Q: The target is nitrogen regulatory protein, with this sequence: MKFADLLKPEAVKLVTAASSKKRLMHDVADLAESAYDLPSQEIVEALMERETLGPTGVGHGVALPHARIRGLKSVVGAFLALEKPVDFDSVDRQPVDLVFALFAPEEAGVEHLKALALVSRNLREASLCAKLRANRDAATLYTILTEQESVQAA

The starting minibinder is: SEQRFRRDINEFLAEVREMLADGETGLGSFFLTMVAEFVRDRPDFMAEVERLRARVRELEAAQQ

Here is the predicted structure of the unmutated complex.
Amino acid sequence: MKFADLLKPEAVKLVTAASSKKRLMHDVADLAESAYDLPSQEIVEALMERETLGPTGVGHGVALPHARIRGLKSVVGAFLALEKPVDFDSVDRQPVDLVFALFAPEEAGVEHLKALALVSRNLREASLCAKLRANRDAATLYTILTEQESVQAA
Amino acid sequence: SEQRFRRDINEFLAEVREMLADGETGLGSFFLTMVAEFVRDRPDFMAEVERLRARVRELEAAQQ
Repeated sequence: MKFADLLKPEAVKLVTAASSKKRLMHDVADLAESAYDLPSQEIVEALMERETLGPTGVGHGVALPHARIRGLKSVVGAFLALEKPVDFDSVDRQPVDLVFALFAPEEAGVEHLKALALVSRNLREASLCAKLRANRDAATLYTILTEQESVQAA
Repeated sequence: SEQRFRRDINEFLAEVREMLADGETGLGSFFLTMVAEFVRDRPDFMAEVERLRARVRELEAAQQ
């Protein structure tokens, strides 16, 4: 499994800021609707419901919001970078500027977990996050994300 | 198959152990919540999930 398996170019976006965690969830849902023709209101509700089980802001400015959404055939992702970090109730209390959302079929098995682990493993790498934070162009962000898997095929 | 499922879950739990060894207790707890959803009907895996949750609590207490 690679980032290119999860992510369309159209599902990568850079925004200046979000006024709140809730606003950010709406921005993520809008991105997913635009890229995958998914119902944005259902996505917002599912993401907010997941947040009640514990924070999806996993530290170091990274959030991994995720939910099961009806109508999907496979796990898909949406990446949103913020120029100004937003308070997201993260586990380390740092604001979030890198958001990788994951949406899975209702009946998804461990492929949902595999996608989360892949994204988490890569976004723990300080060098990758530095590249993502240094670039203010959605096409460049997409290239940075999808090139990581092509270098280490073992 | 059941063998593939069990291998995949064990691999995720190994990653959680690595996260905890690196001090990433919040990330470890995040994945334990996810893994529990897939193994709630499997007592052997749930016992390990609960052991790792206890380890998270120990590590967080030591960080005070």

A: All structures and changes in binding discussed here are computed predictions, not laboratory measurements.

Q: What does the binder mutation E15Y do?

A: Predicted affinity increases, and this mutant becomes the template. Glu15, on helix 1, forms a salt bridge with the target's Arg121. Tyrosine instead lies against target Ala117 and Arg121 and hydrogen-bonds to Ser120 and the Arg121 backbone, which together probably outweigh the charge pair.

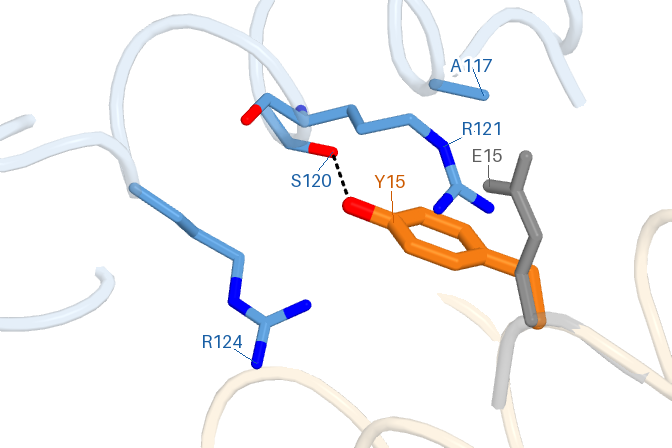
E15Y, with the old side chain gray, the new one orange, and target Ala117, Ser120, Arg121 and Arg124 blue. In every panel, a dashed line is a polar contact in that particular model; the text goes by what most predictions agree on, which may be fewer bonds.

Q: What about adding M19V+F38V?

A: Predicted affinity is much higher, so both mutations join the template. Position 19, on helix 1, only grazes target Arg124 before and after. On helix 2, Val38 keeps phenylalanine's contacts with target Gly109 and Leu113 but loses Val110, which binder Ile9 now meets. Smaller side chains may let the helices settle better, though neither mutation can be credited alone.

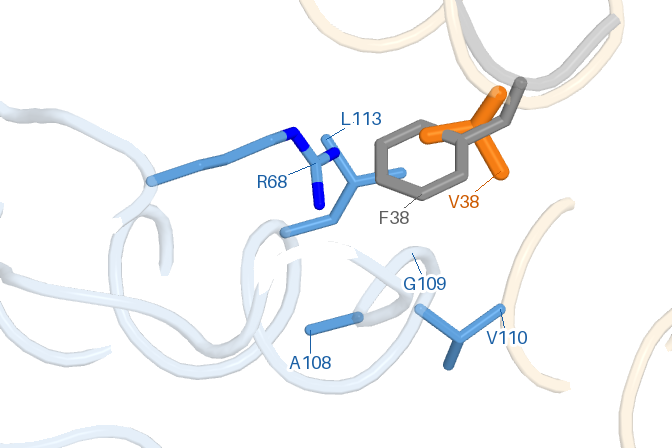
F38V beside target Gly109, Val110 and Leu113.

Q: And E24S, in the binder's loop?

A: Predicted affinity decreases, and the template stays. Glu24 forms a salt bridge with target Arg124, whereas the short, neutral serine hardly reaches it. The lost attraction is the likely cost.

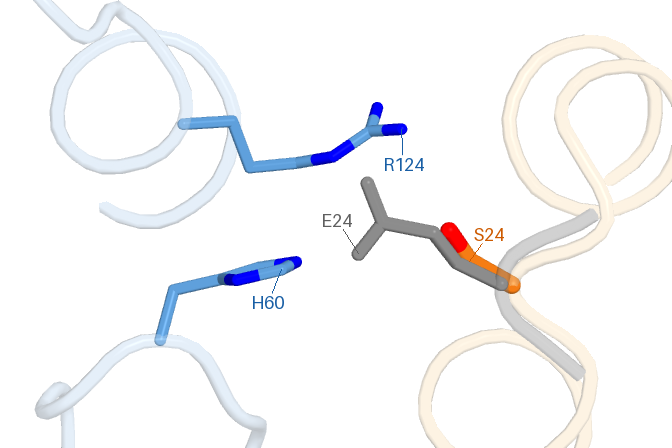
E24S with target His60 and Arg124.

Q: How does Y15K+V19E fare?

A: Predicted affinity decreases sharply. Lys15 gives up tyrosine's packing and hydrogen bonds and puts a positive charge near target Arg121. Glu19 gains a salt bridge to target Arg124, but binder Asp22 loses its own. Repulsion and lost packing plausibly both contribute.

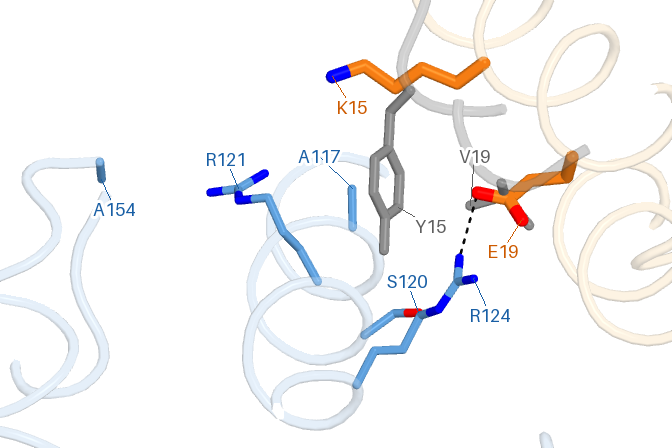
Y15K+V19E with target Ala117, Ser120, Arg121 and Arg124.

Q: What happens with F12W on helix 1?

A: Predicted affinity is much lower. Phe12 rests on target Leu113 and Ala117. Tryptophan keeps both and adds Lys114, but binder Ile9 and Tyr15 stop packing against target Val110 and Ser120, respectively. The larger ring may displace its neighbours.

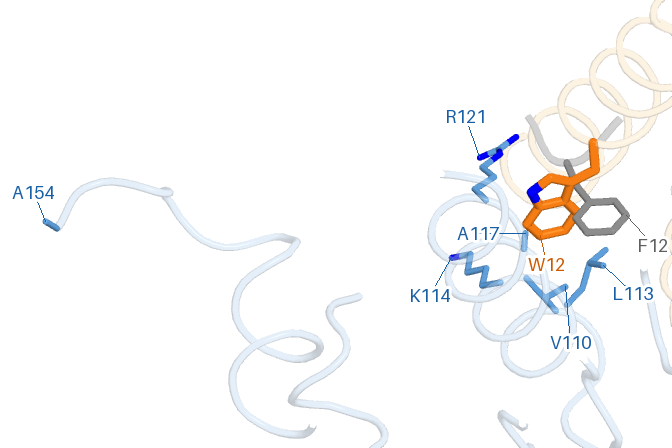
F12W near target Leu113, Lys114 and Ala117.

Q: And F5H?

A: Predicted affinity is essentially unchanged, and the template keeps Phe5. Either ring, early in helix 1, sits against target Val110, so this contact seems to tolerate some polarity.

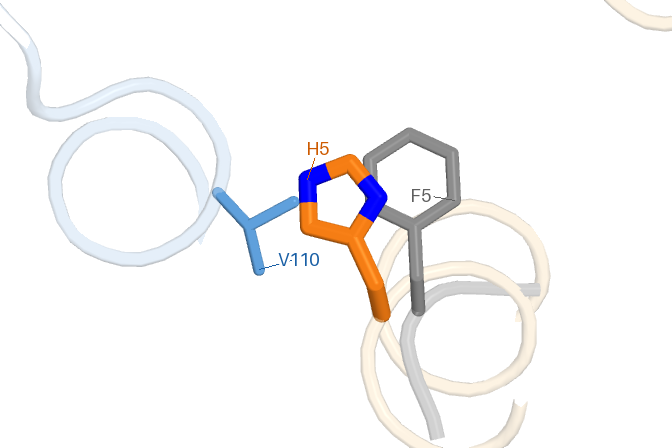
F5H next to target Val110.

Q: What does F12R do?

A: It lowers predicted affinity. Arginine still touches target Leu113 and hydrogen-bonds to the Ala153 backbone, but leaves Ala117. A flexible, charged side chain probably covers this nonpolar patch less well than phenylalanine.

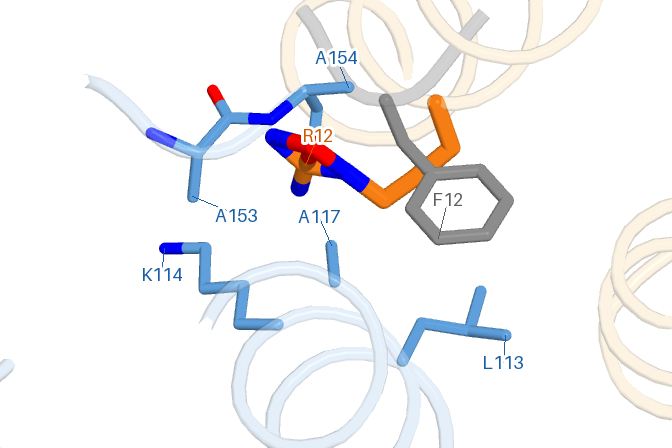
F12R with target Leu113, Ala117 and Ala153.

Q: How about D8Y, also on helix 1?

A: Predicted affinity decreases. Asp8 contacts target Val110 and forms a salt bridge with Lys114. Tyrosine touches both, reaches Leu113 and hydrogen-bonds to the Lys114 backbone, while binder Ile9 slips off target Val110. The added bulk may fit poorly, or the lost charge may count.

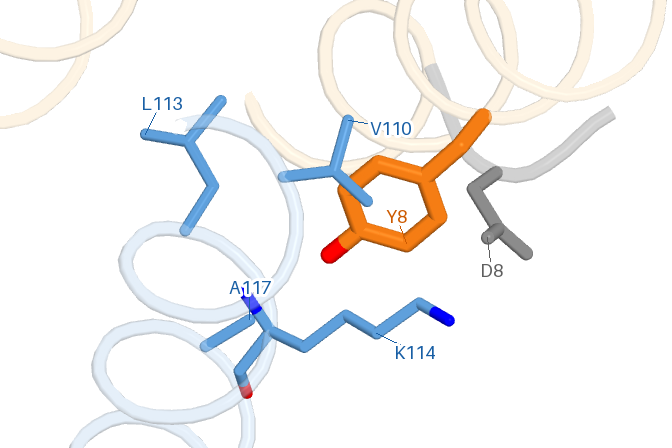
D8Y beside target Val110, Leu113 and Lys114.

Q: What about E11I+F31Y?

A: This mutant's predicted affinity is far lower. Position 11, on helix 1, only skims the target's C-terminus either way. On helix 2, Phe31 lies against target Leu116 and Ser120. Tyr31 loses Leu116 and hydrogen-bonds to Ser120, while binder Tyr15 loses its bond to that serine. The tyrosines may compete, although the mutations' effects aren't separated.

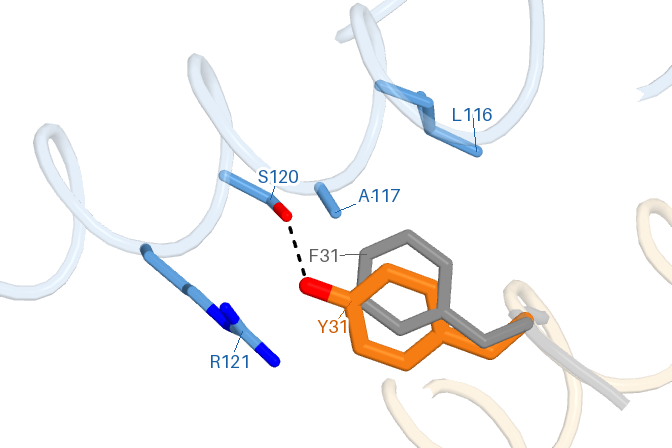
F31Y with target Leu116, Ala117 and Ser120.

Q: And V19E by itself?

A: Predicted affinity is lower. Glutamate turns valine's glancing contact with target Arg124 into a salt bridge, but binder Tyr15 loses its packing against target Ser120 and its bond to the Arg121 backbone, perhaps the greater cost. The steeper decrease with Y15K+V19E suggests that Lys15 does further harm.

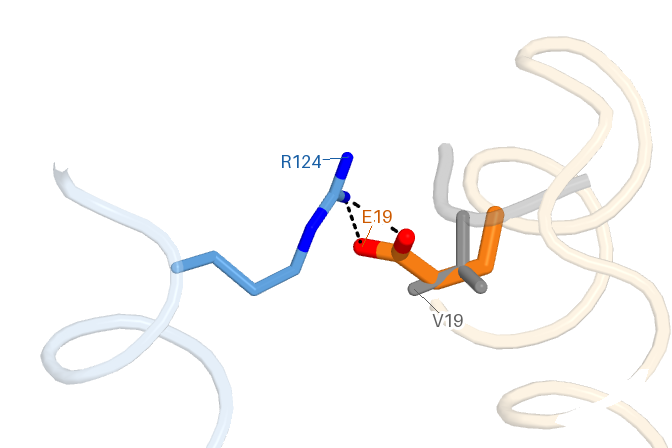
V19E next to target Arg124.

Q: What comes of V19Q+E24W?

A: A large decrease in predicted affinity. Gln19 gains a hydrogen bond to target Arg124, while Trp24 replaces the loop's salt bridge with packing against target His60 and Arg124. Binder Tyr15 also leaves target Ala117. Losing the Glu24 charge may hurt, as with E24S, but either mutation could be responsible.

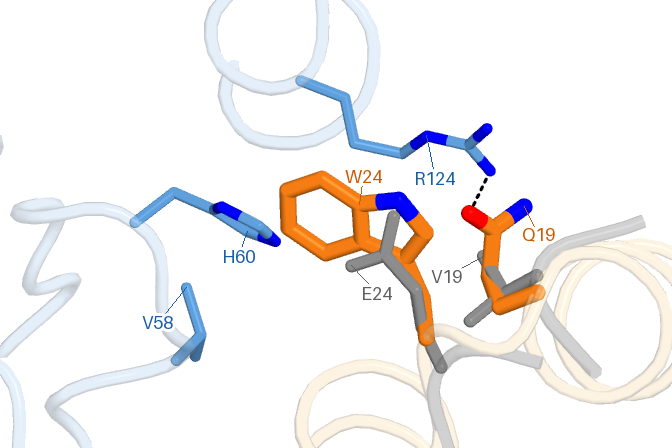
V19Q+E24W with target Val58, His60 and Arg124.

Q: How does D8S+E18N compare?

A: Predicted affinity holds about level, and the template is kept. Helix 1 loses the salt bridges from Asp8 to target Lys114 and from Glu18 to target Arg121, with little contact left at either position. Both seem dispensable, which points to bulk as the trouble with D8Y.

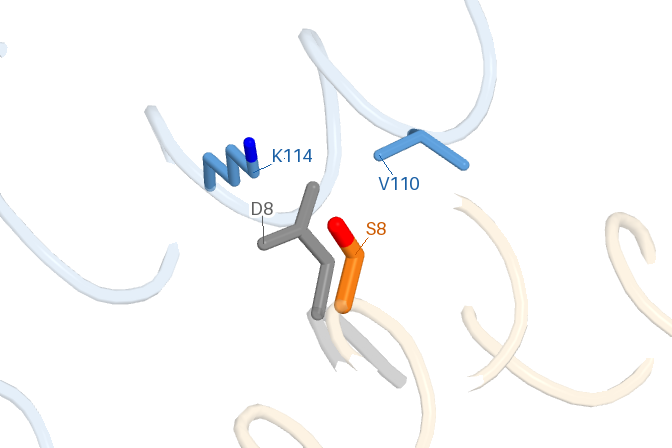
D8S near target Val110 and Lys114.

Q: And F30I, on helix 2?

A: There is little change in predicted affinity, and Phe30 stays. Its ring spans target Thr56, Val58, Leu64, His66 and Leu116, whereas isoleucine keeps only Thr56. Binder Met34 gains target His112 and Leu113, which might compensate, but the contacts don't fully explain this tolerance.

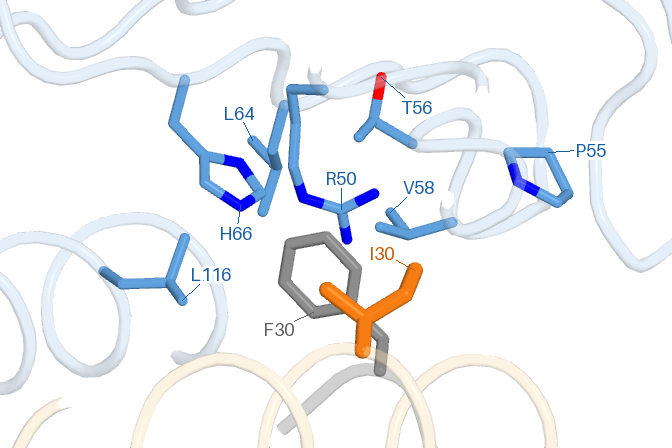
F30I with target Thr56, Val58, Leu64, His66 and Leu116.

Q: What does V19Y do?

A: Predicted affinity decreases steeply. Tyrosine lies against target Arg124, which valine only brushes, but binder Tyr15 loses its hydrogen bond to target Ser120, and binder Asp8 and Ile9 lose packing. A larger residue here may shift helix 1.

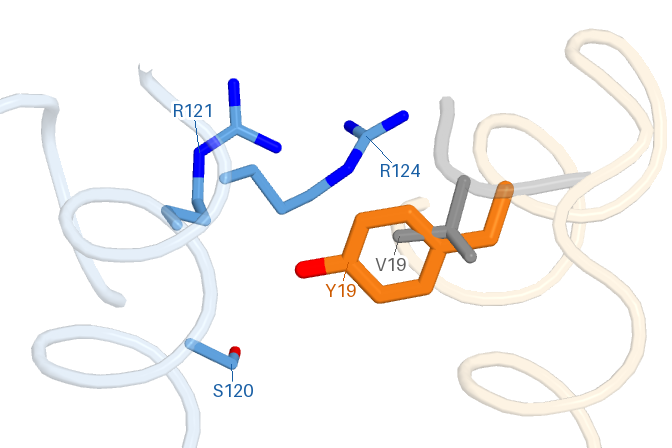
V19Y beside target Ser120, Arg121 and Arg124.

Q: What about E18I+L27I?

A: Predicted affinity is much lower. Ile18 loses the salt bridge to target Arg121, while Ile27, on helix 2, touches target Val58 and Arg124 just as leucine does. Since D8S+E18N tolerates losing that bridge, the contacts offer no clear explanation. Isoleucine's branching near the backbone might suit either site poorly.

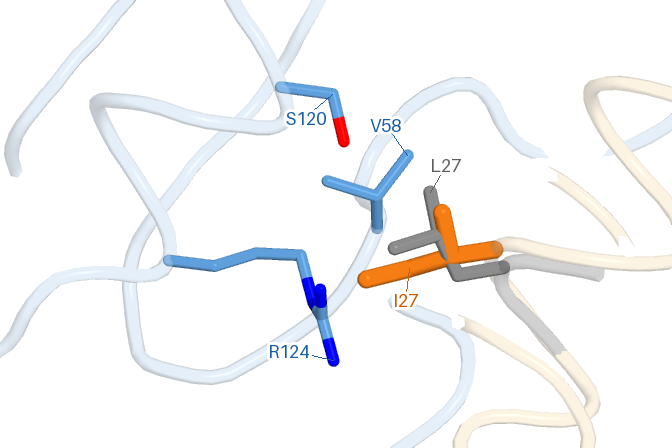
L27I with target Val58, Ser120 and Arg124.

Q: And M34D, on helix 2?

A: Predicted affinity increases, and Asp34 enters the template. It keeps methionine's packing against target His66 and Leu116, adding a salt bridge to Arg50 and a hydrogen bond to His66. The carboxylate appears to satisfy polar partners that methionine leaves unused.

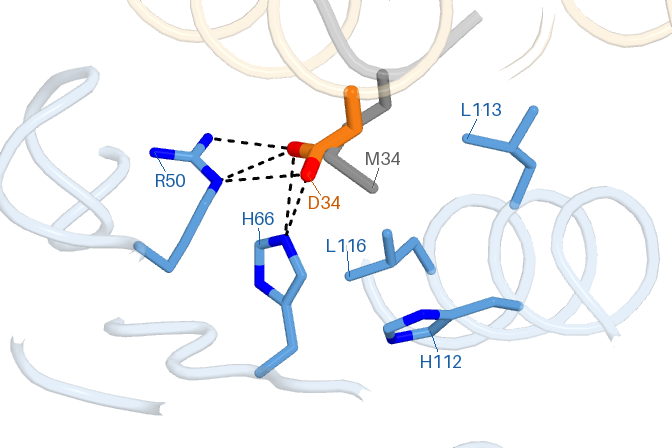
M34D near target Arg50, His66 and Leu116.

Q: How does D22S fare on that template?

A: Predicted affinity is about the same, so Asp22 remains on helix 1. Its salt bridge to target Arg124 becomes a hydrogen bond with serine, and binder Glu24 switches from target His60 to Arg124, possibly making up the difference.

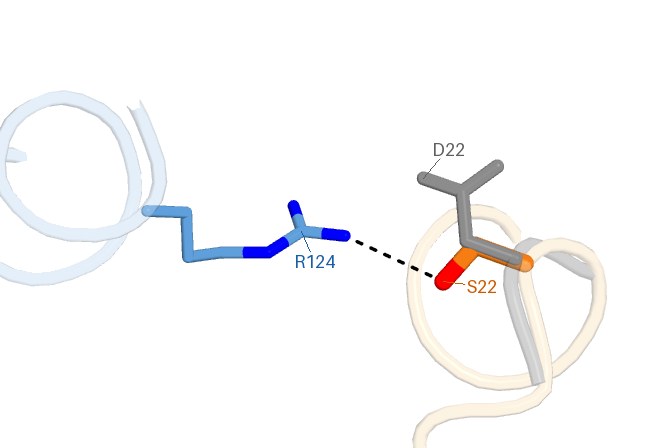
D22S next to target Arg124.

Q: What happens with I9V?

A: Predicted affinity hardly moves, and Ile9 is retained. In this template, that helix 1 residue only grazes target Val110 and Leu113. Valine still brushes Val110, so there seems little to lose.

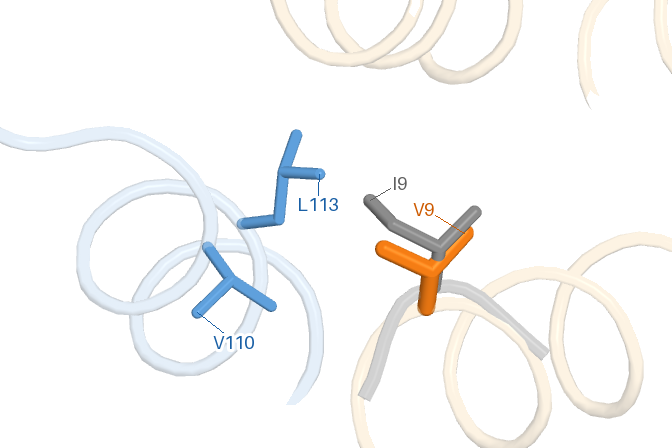
I9V with target Val110 and Leu113.

Q: And D34Y?

A: Predicted affinity decreases greatly. Tyrosine hydrogen-bonds to target Arg50 and His66 and packs more widely, reaching His112, but the salt bridge is gone. Binder Glu24, Leu27 and Phe30 also lose contacts. Because methionine, also neutral, trails aspartate by less, crowding probably adds to the cost.

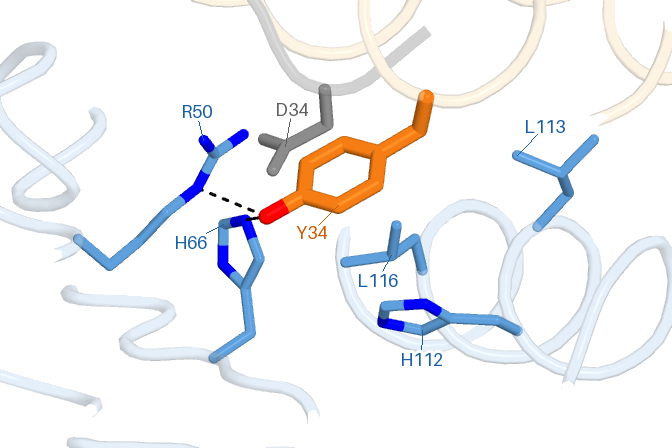
D34Y beside target Arg50, His66, His112 and Leu116.

Q: Which design is best overall?

A: E15Y+M19V+M34D+F38V, with a confidently modelled interface and much higher predicted affinity than the start. Its sequence is: SEQRFRRDINEFLAYVREVLADGETGLGSFFLTDVAEVVRDRPDFMAEVERLRARVRELEAAQQ

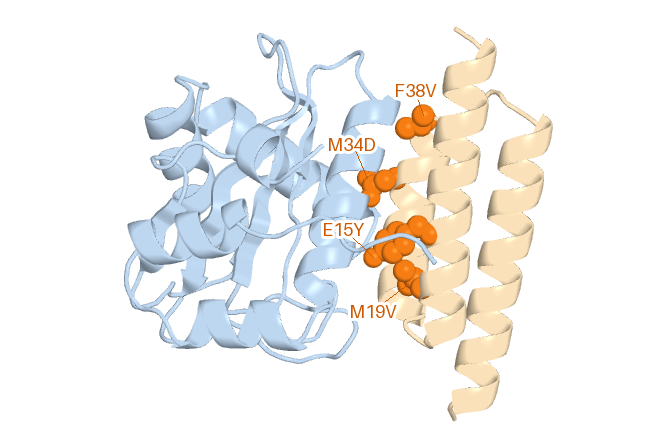
The final complex, with the target pale blue, the binder pale orange and the E15Y+M19V+M34D+F38V side chains as orange spheres.

Q: What does this target want from a binder?

A: The predictions favor nonpolar cover for the target helix bearing Leu113, Leu116 and Ala117, supplied by binder Phe12, Phe31, Val35 and Val38. They also favor tyrosine at 15, packing and hydrogen-bonding around target Ser120 and Arg121, a small acid at 34 facing target Arg50 and His66, and glutamate at 24 within reach of target His60 and Arg124. The binder's valines at 19 and 38 are favored as a pair.

Binder positions 5, 9, 22 and 30 tolerate the substitutions tried, as do 8 and 18 with small polar residues. The predictions disfavor tyrosine at 8, 19 or 34, tryptophan or arginine at 12, and glutamate at 19, along with the pairs containing Lys15, Trp24, Ile27 or Tyr31. An added contact often comes with lower predicted affinity when it disturbs those already in place, especially around binder Tyr15.